A histidine near the end of a helix was the landmark of this binding site, its ring able both to pack against hydrophobic side chains and to form hydrogen bonds. It belonged to a GGDEF domain-containing protein from Halomonas, the target of a helical minibinder of 65 residues. All structures and outcomes here were computed, so they describe binding as a model predicted it, with nothing measured.

Target sequence: MEQLANSDVLTGLLNRHGLKRCAESALQRNRQHGNRLALLMLDLDRFKPINDSYGHEAGDFVLQKVAKRIVHLARTGDHCARFGGDEFIILMENIEPGDSLAATDSLKTIVARIDQAIRSPIKLPCGARVSVSVSIGVSTCQGAEDATLESLLREADSHMYAVKSHQAAACYRYGSASS

Starting binder sequence: MSRLEILKALAGPAYDYFLARGNLEGIDAIVELFDDLDELADRLPEAEWVRRIRRRVRRILRKYR

A model of the two together, with the target as the first chain:
């Protein structure tokens, strides 16, 4: 049932439509229980060169492996989606409310787990080993907040852009000194 | 328990052990196991692929720990 209308054919993850349905339910539960939602937006870096060097089938294989790594490292019950291309989403319910160090560490832990796993080499069917990396943006929603999937995605995208800009700025400082 | 939940229980702690220590070789070895699971589990009964995964995790821990 959910596979055909709500699933990404290549990876078996939720598609955009399926994630939207899950998010509507999750936001409803979150408002009722006062828990916290988190959305992780994942954008693969340097994916296009894999298609260019090894063909589209190799790129599809990489996307399938990345999807499986994400599912293996997400929590049971997290909602994992692919929006097309090289963009993935993880929607997490039941994050503990507040600014407690434990809640913040929980999100940092999941981000670190997924980030490092995606960086590990992928062995293509031809035998070549390829690597990608990932940029991860995060947004959260506390129970009573009037959030939608669209606002969570927009905020996560903004955080991802800020993270990329900070990393680029840091790289320029160090890179200029060493080059 | 689902296939996914079993793998998380068998390999997740080792992954987190290596991650906490920045041990990239250990991380890569466990991630390769994640990449291989579906082929193994599709071909073998649960008891057998669980046994093989557990042995592989132990071997990885001995080698890289």
């Amino acid at each position: 049932m959910e596979q055909l209308a709500n699933s990404d054919v290549l990876t078996g993850l939720l598609n955009r439509h399926g994630l939207k349905r899950c998010a509507e339910s999750a936001l409803q539960r979150n408002r009722q229980h006062g828990n916290r939602l988190a959305l992780l937006m994942l954008d693969l870096d340097r994916f296009k060169p894999i298609n260019d060097s090894y063909g589209h089938e190799a790129g599809d294989f990489v996307l399938q492996k990345v999807a499986k790594r994400i599912v293996h490292l997400a929590r049971t019950g997290d909602h994992c989606a692919r929006f097309g291309g090289d963009e993935f989403i993880i929607l997490m319910e039941n994050i503990e409310p507040g600014d407690s160090l434990a809640a913040t560490d929980s999100l940092k832990t999941i981000v670190a787990r997924i980030d490092q796993a995606i960086r590990s080499p992928i062995k293509l069917p031809c035998g070549a080993r390829v690597s990608v990396s990932v940029s991860i943006g995060v947004s959260t929603c506390q129970g009573a907040e009037d959030a939608t999937l669209e606002s969570l995605l927009r905020e996560a995208d903004s955080h991802m852009y800020a993270v990329k800009s900070h990393q680029a700025a840091a790289c320029y400082r160090y890179g200029s000194a060493s080059s | 328990m689902s296939r996914l939940e079993i793998l998380k229980a068998l390999a997740g702690p080792a992954y987190d052990y290596f991650l906490a220590r920045g041990n990239l070789e250990g991380i890569d070895a466990i991630v390769e196991l994640f990449d291989d699971l579906d082929e193994l589990a599709d071909r073998l009964p649960e008891a057998e692929w669980v046994r093989r995964i557990r042995r592989r995790v132990r071997r990885i821990l001995r080698k890289y720990r």

That histidine, the target's His72, was contacted in the starting model by the binder's Leu4, Leu7, Lys8 and Phe34. Nearby, the binder's Tyr15, Leu19 and Val31 lay against a second target helix, running through Ala112, Arg113, Gln116 and Ala117. Acidic binder residues paired with lysine and arginine side chains around the site. Each variant was built on the running best, initially the starting design, and compared with it. All mutations were in the binder.

The first variant combined Tyr15 to His with Val31 to Pro, and it was predicted to bind far worse. Tyr15, in helix 1, had packed against the target's Leu73, Arg113 and Ala117 and hydrogen-bonded to the backbone of the latter two. Val31, in helix 2, had rested on the target's Arg69, Ala117 and Ser120. The variant could not be placed reliably on the target. Histidine has a shorter reach than tyrosine, and proline lacks the amide hydrogen that a helix needs, so either mutation could have been responsible.

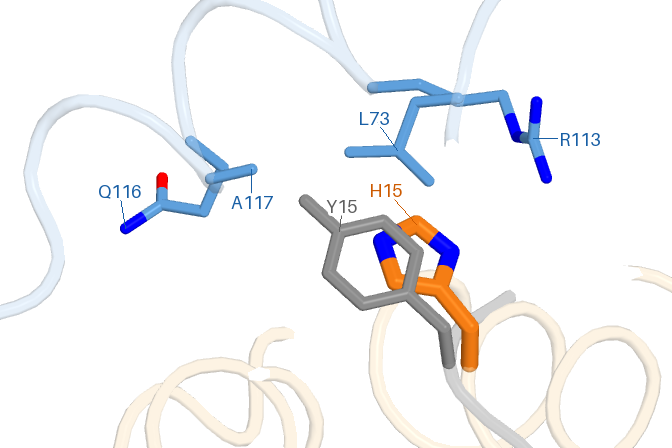
Tyr15 to His, overlaid on the earlier pose near the target's Leu73, Arg113, Gln116 and Ala117, with the old side chain gray, the new one orange and target residues blue. Here and below, any dashes link polar atoms that lie close in one sampled model; the description keeps to bonds found in a majority of the models.

With Asp35 to Met, predicted affinity fell sharply. This helix 2 aspartate had formed a salt bridge with the target's Arg69, besides packing against Lys65 and meeting it through a backbone hydrogen bond. The model found no dependable arrangement for the new complex. Methionine has no charge to offer these basic neighbours, which probably explained the loss.

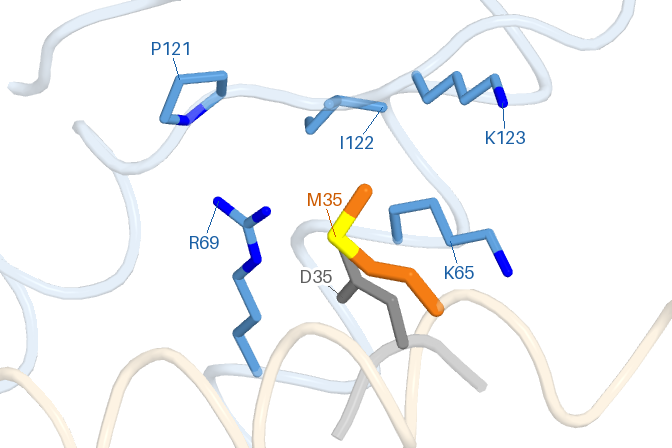
Asp35 to Met, shown with the target's Lys65, Arg69 and Pro121.

Trp49 to Phe was predicted to bind better and became the running best. Neither ring made lasting contact with the target from this position in helix 3, yet the interface shifted. The binder's Asp38 gained packing and a hydrogen bond with the target's His72, and its Glu39 gained a salt bridge with Lys65. Meanwhile, Tyr15 stopped packing on the target's Ala117, and the backbone hydrogen bonds from Phe34 to His72 and from Asp35 to Lys65 disappeared. The smaller ring may have let the binder's helices settle differently, an indirect way to alter an interface.

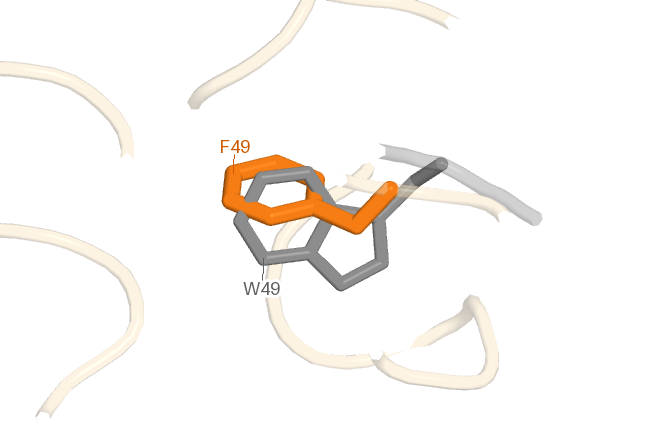
Trp49 to Phe, with no target residue close enough to be drawn.

The modelled interface deteriorated when Ser2 to Thr was paired with Asp42 to Ser. Position 2 lay in the binder's opening loop and position 42 in helix 2, and neither engaged the target before or after. The contacts did not explain the result, and the pair was dropped.

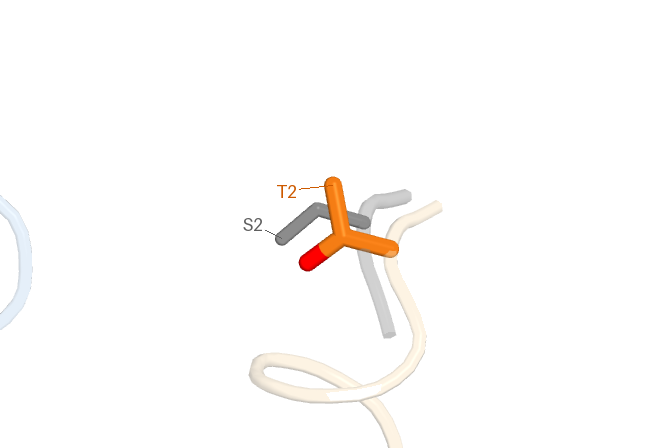
Ser2 to Thr, with no target residue within drawing range.

Lys8 to Trp lowered predicted affinity. From helix 1, the lysine had packed on the target's His72 and hydrogen-bonded to the backbone of Val71 and Ala74. Tryptophan packed on the target's Leu73 and Arg113 instead, while the binder's Glu5 picked up a hydrogen bond to Thr76. Backbone carbonyls at the end of a helix are good partners for a lysine's positive amino group, and the new contacts apparently did not make up for losing that match.

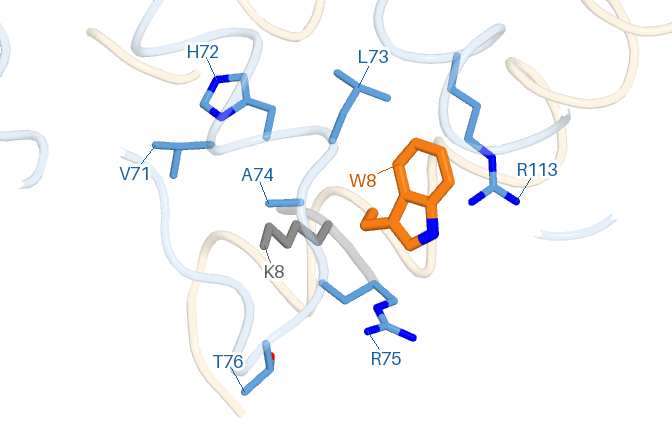
Lys8 to Trp beside the target's Val71, His72, Leu73, Ala74, Thr76 and Arg113.

Ile27 to Gln left predicted binding about the same. In the running best, this helix 2 isoleucine only grazed the target's Gln116 and Ser120, and glutamine just brushed Gln116. The binder's Tyr15 regained its packing on Ala117, to no clear benefit. Such a marginal position seemed to have little need of a hydrophobic side chain, and the running best stood.

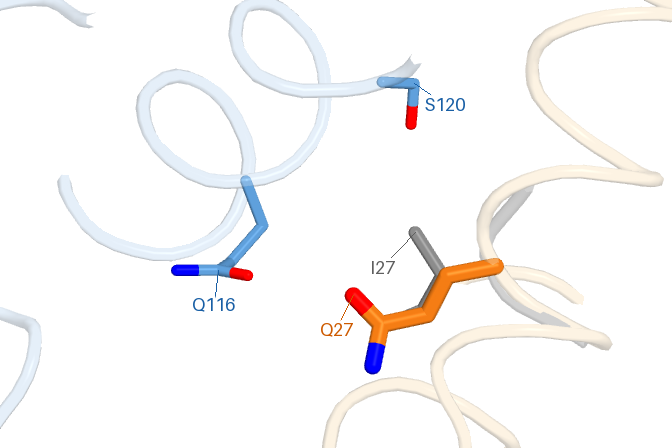
Ile27 to Gln near the target's Gln116 and Ser120.

Predicted affinity also held steady with Glu39 to Asp, which was not adopted. The glutamate in helix 2 had reached the target's Lys65, whereas aspartate, one methylene shorter, made no persistent contact. That salt bridge therefore appeared to contribute little, as is common for ion pairs exposed to water.

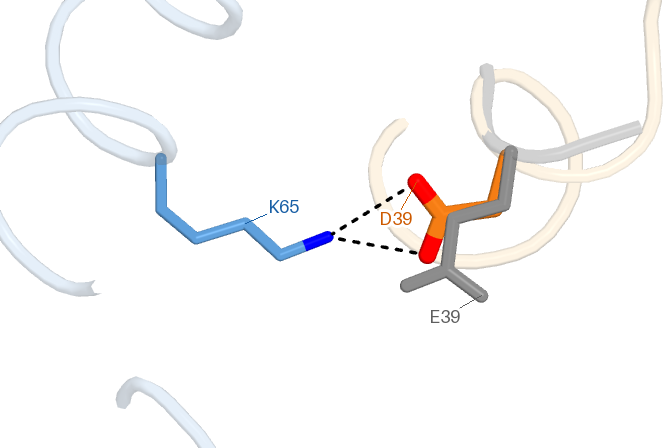
Glu39 to Asp, shown with the target's Lys65.

Leu24 to Met together with Ile27 to Ser made no appreciable difference to the modelled interface. Methionine packed against the target's Gln116, which leucine had only skimmed, and serine kept a faint touch on the same residue. The binder's Asp28 also gained packing against Ser120. Extra contact along this edge of helix 2 brought no net advantage, and neither mutation was kept.

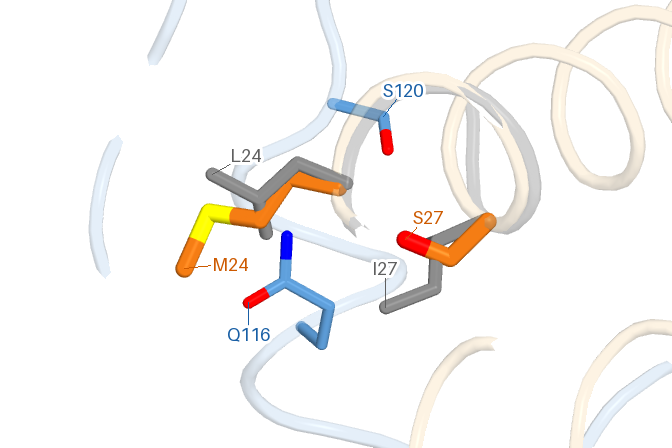
Leu24 to Met and Ile27 to Ser near the target's Gln116 and Ser120.

The next variant joined Leu4 to Asn with Phe34 to Leu, and the modelled interface improved, making it the running best. In helix 1, Leu4 had packed on the target's Val71 and His72, while asparagine hydrogen-bonded to His72. In helix 2, Phe34 had touched both His72 and Leu73, while leucine touched only the histidine. The binder also lost the packing of Leu7 on His72 and the salt bridge from Asp38 to Lys68. A polar partner and a smaller hydrophobic neighbour may have suited the histidine ring, though this variant alone could not divide the credit.

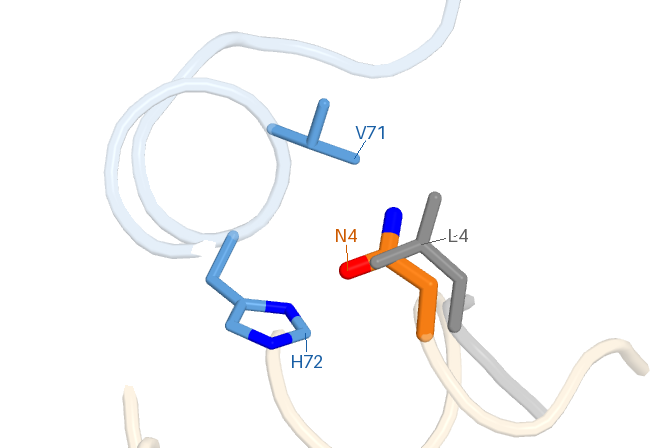
Leu4 to Asn beside the target's Val71 and His72.

Leu34 to Phe, a reversal that left Asn4 in place, was predicted to bind worse. Phenylalanine packed on the target's His72 and recovered the contact with Leu73, so touching more of the target was no guarantee of a better result. This comparison isolated position 34 and showed that leucine was preferred, at least alongside Asn4. The rigid aromatic ring perhaps fitted less comfortably against the histidine. Leu34 was retained.

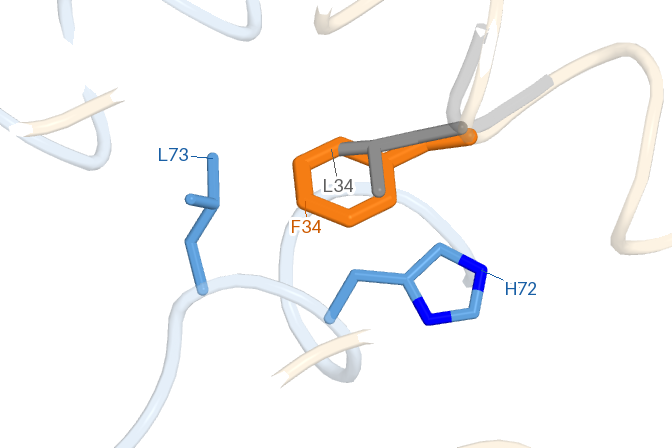
Leu34 to Phe against the target's His72 and Leu73.

Asn4 to Gly with Lys8 to Pro brought a steep fall in predicted affinity. Glycine lost the hydrogen bond to the target's His72 and merely grazed Thr76, and proline kept none of the lysine's contacts with Val71, His72 and Ala74. Further away, the binder's Asp38 let go of His72 and its Glu39 of Lys65. New packing by Leu7 on His72, Ile27 on Gln116 and Leu34 on Leu73 did not compensate. Both glycine and proline tend to destabilize helices, so the pair may have disturbed helix 1 as well as removing its polar contacts.

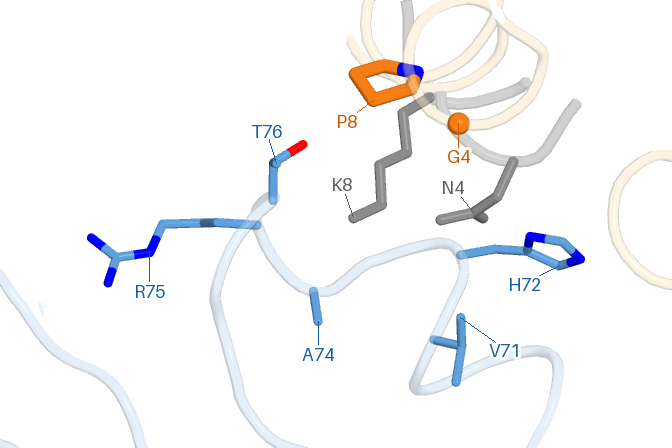
Asn4 to Gly and Lys8 to Pro near the target's Val71, His72, Ala74 and Thr76.

Glu25 to Arg was predicted to bind about as well as the running best, which it did not replace. Neither side chain held a contact with the target from this spot in helix 2, which probably explained why a charge reversal was tolerated.

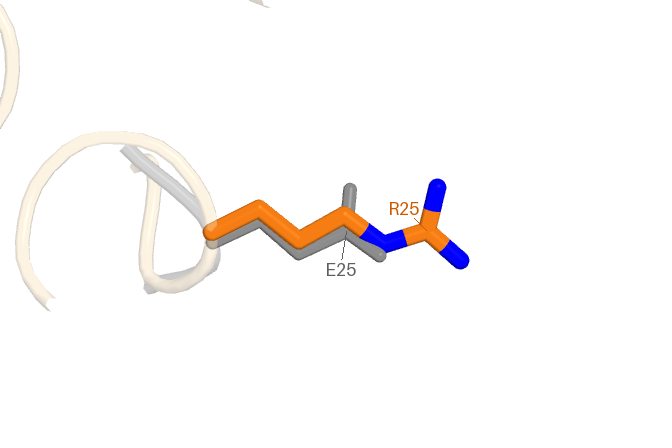
Glu25 to Arg, with no target residue near enough to appear.

For Arg58 to Glu, in helix 3, predicted affinity was again essentially unchanged, and arginine stayed. This position also made no lasting contact in either form. Although the site was rich in basic residues, adding negative charge away from the interface gave no evident help.

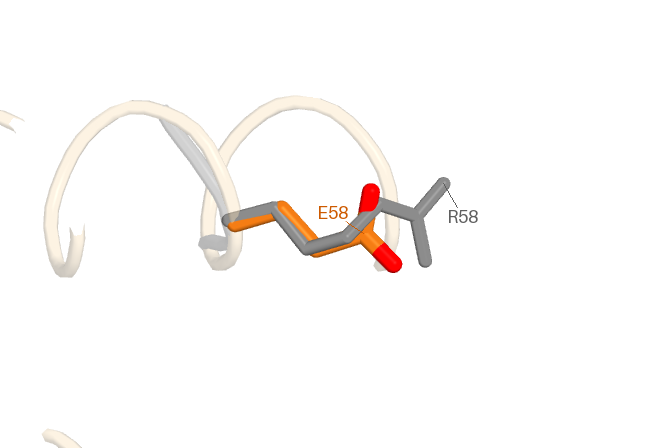
Arg58 to Glu, with no target residue in drawing range.

Asp28 to Gln combined with Glu39 to Asp left the modelled interface about as good as before, and was set aside. At position 28, a hydrogen bond to the target's Ser120 gave way to packing on Ser120 and Pro121. Asp39 kept the salt bridge to Lys65 this time. The hydrogen bond thus seemed replaceable, and aspartate at position 39 had now been tolerated both with and without its ion pair.

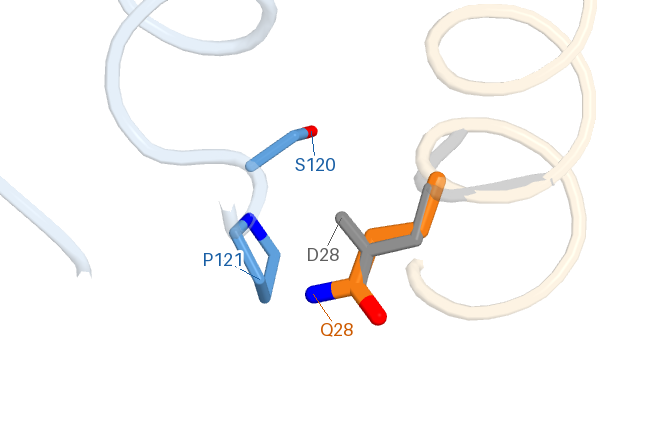
Asp28 to Gln beside the target's Ser120 and Pro121.

A variant carrying Asp28 to Asn and Val31 to Ser was predicted to bind much worse. Asparagine preserved the hydrogen bond to the target's Ser120. Serine bonded to Ser120 too, but gave up the valine's packing on Arg69, Ala117 and Ser120. Elsewhere, the binder's Leu7 gained packing on His72, Asp16 gained packing on Arg113, and Asp35 recovered its backbone hydrogen bond with Lys65. Since position 28 had already tolerated losing its charge, the missing valine was the likelier cause, though it was never mutated alone.

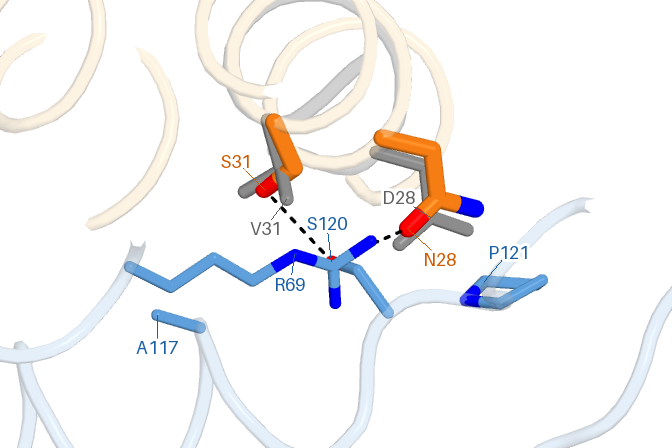
Asp28 to Asn and Val31 to Ser, with the target's Arg69, Ala117, Ser120 and Pro121.

With Asp38 to Lys, the modelled interface deteriorated severely. The helix 2 aspartate had packed against the target's Lys68 and His72 and hydrogen-bonded to the histidine, whereas the variant yielded no trustworthy binding geometry. Lysine would put a positive charge near the target's Lys68 and Arg69 while removing a hydrogen-bond acceptor, a plausible reason for the loss.

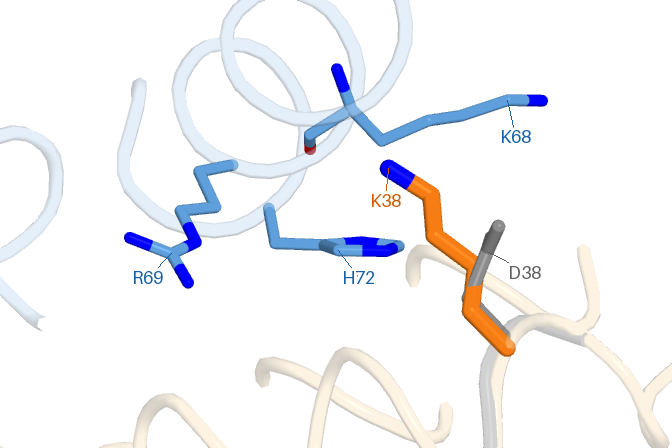
Asp38 to Lys, overlaid on the earlier pose with the target's Lys68, Arg69 and His72.

The best design overall carried Leu4 to Asn, Phe34 to Leu and Trp49 to Phe. It was predicted to bind far better than the starting design, and its interface was modelled with confidence.

Final binder sequence: MSRNEILKALAGPAYDYFLARGNLEGIDAIVELLDDLDELADRLPEAEFVRRIRRRVRRILRKYR

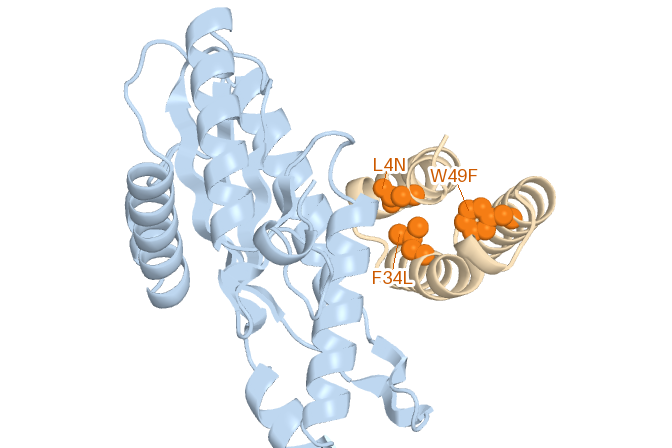
The whole final complex, with the target pale blue, the binder pale orange and the side chains that differ from the start as orange spheres.

For this target, the predictions favored a binder that surrounded His72 with mixed chemistry: hydrogen bonds from Asn4 and Asp38, packing from leucine rather than phenylalanine at position 34, and Lys8 reaching the backbone of the target's Val71 and Ala74. They favored an acidic face on helix 2, especially Asp35 against the target's Arg69 and Asp38 near Lys68. The binder's Tyr15 and Val31 supplied aromatic and compact hydrophobic packing around the target's Ala117, although the evidence for each came from paired mutations. Its Leu19 packing and the salt bridges from Asp16 to Arg113 and Glu32 to Arg129 persisted but went untested.

Binder positions 24, 25, 27, 28, 39 and 58 had some latitude, while phenylalanine was preferred to tryptophan at position 49 despite lying off the interface. The predictions argued against replacing the acids at 35 and 38 with hydrophobic or positive side chains, against a bulky ring at position 8, and, more tentatively, against a small polar residue at 31 or proline and glycine substitutions in the contacting helices.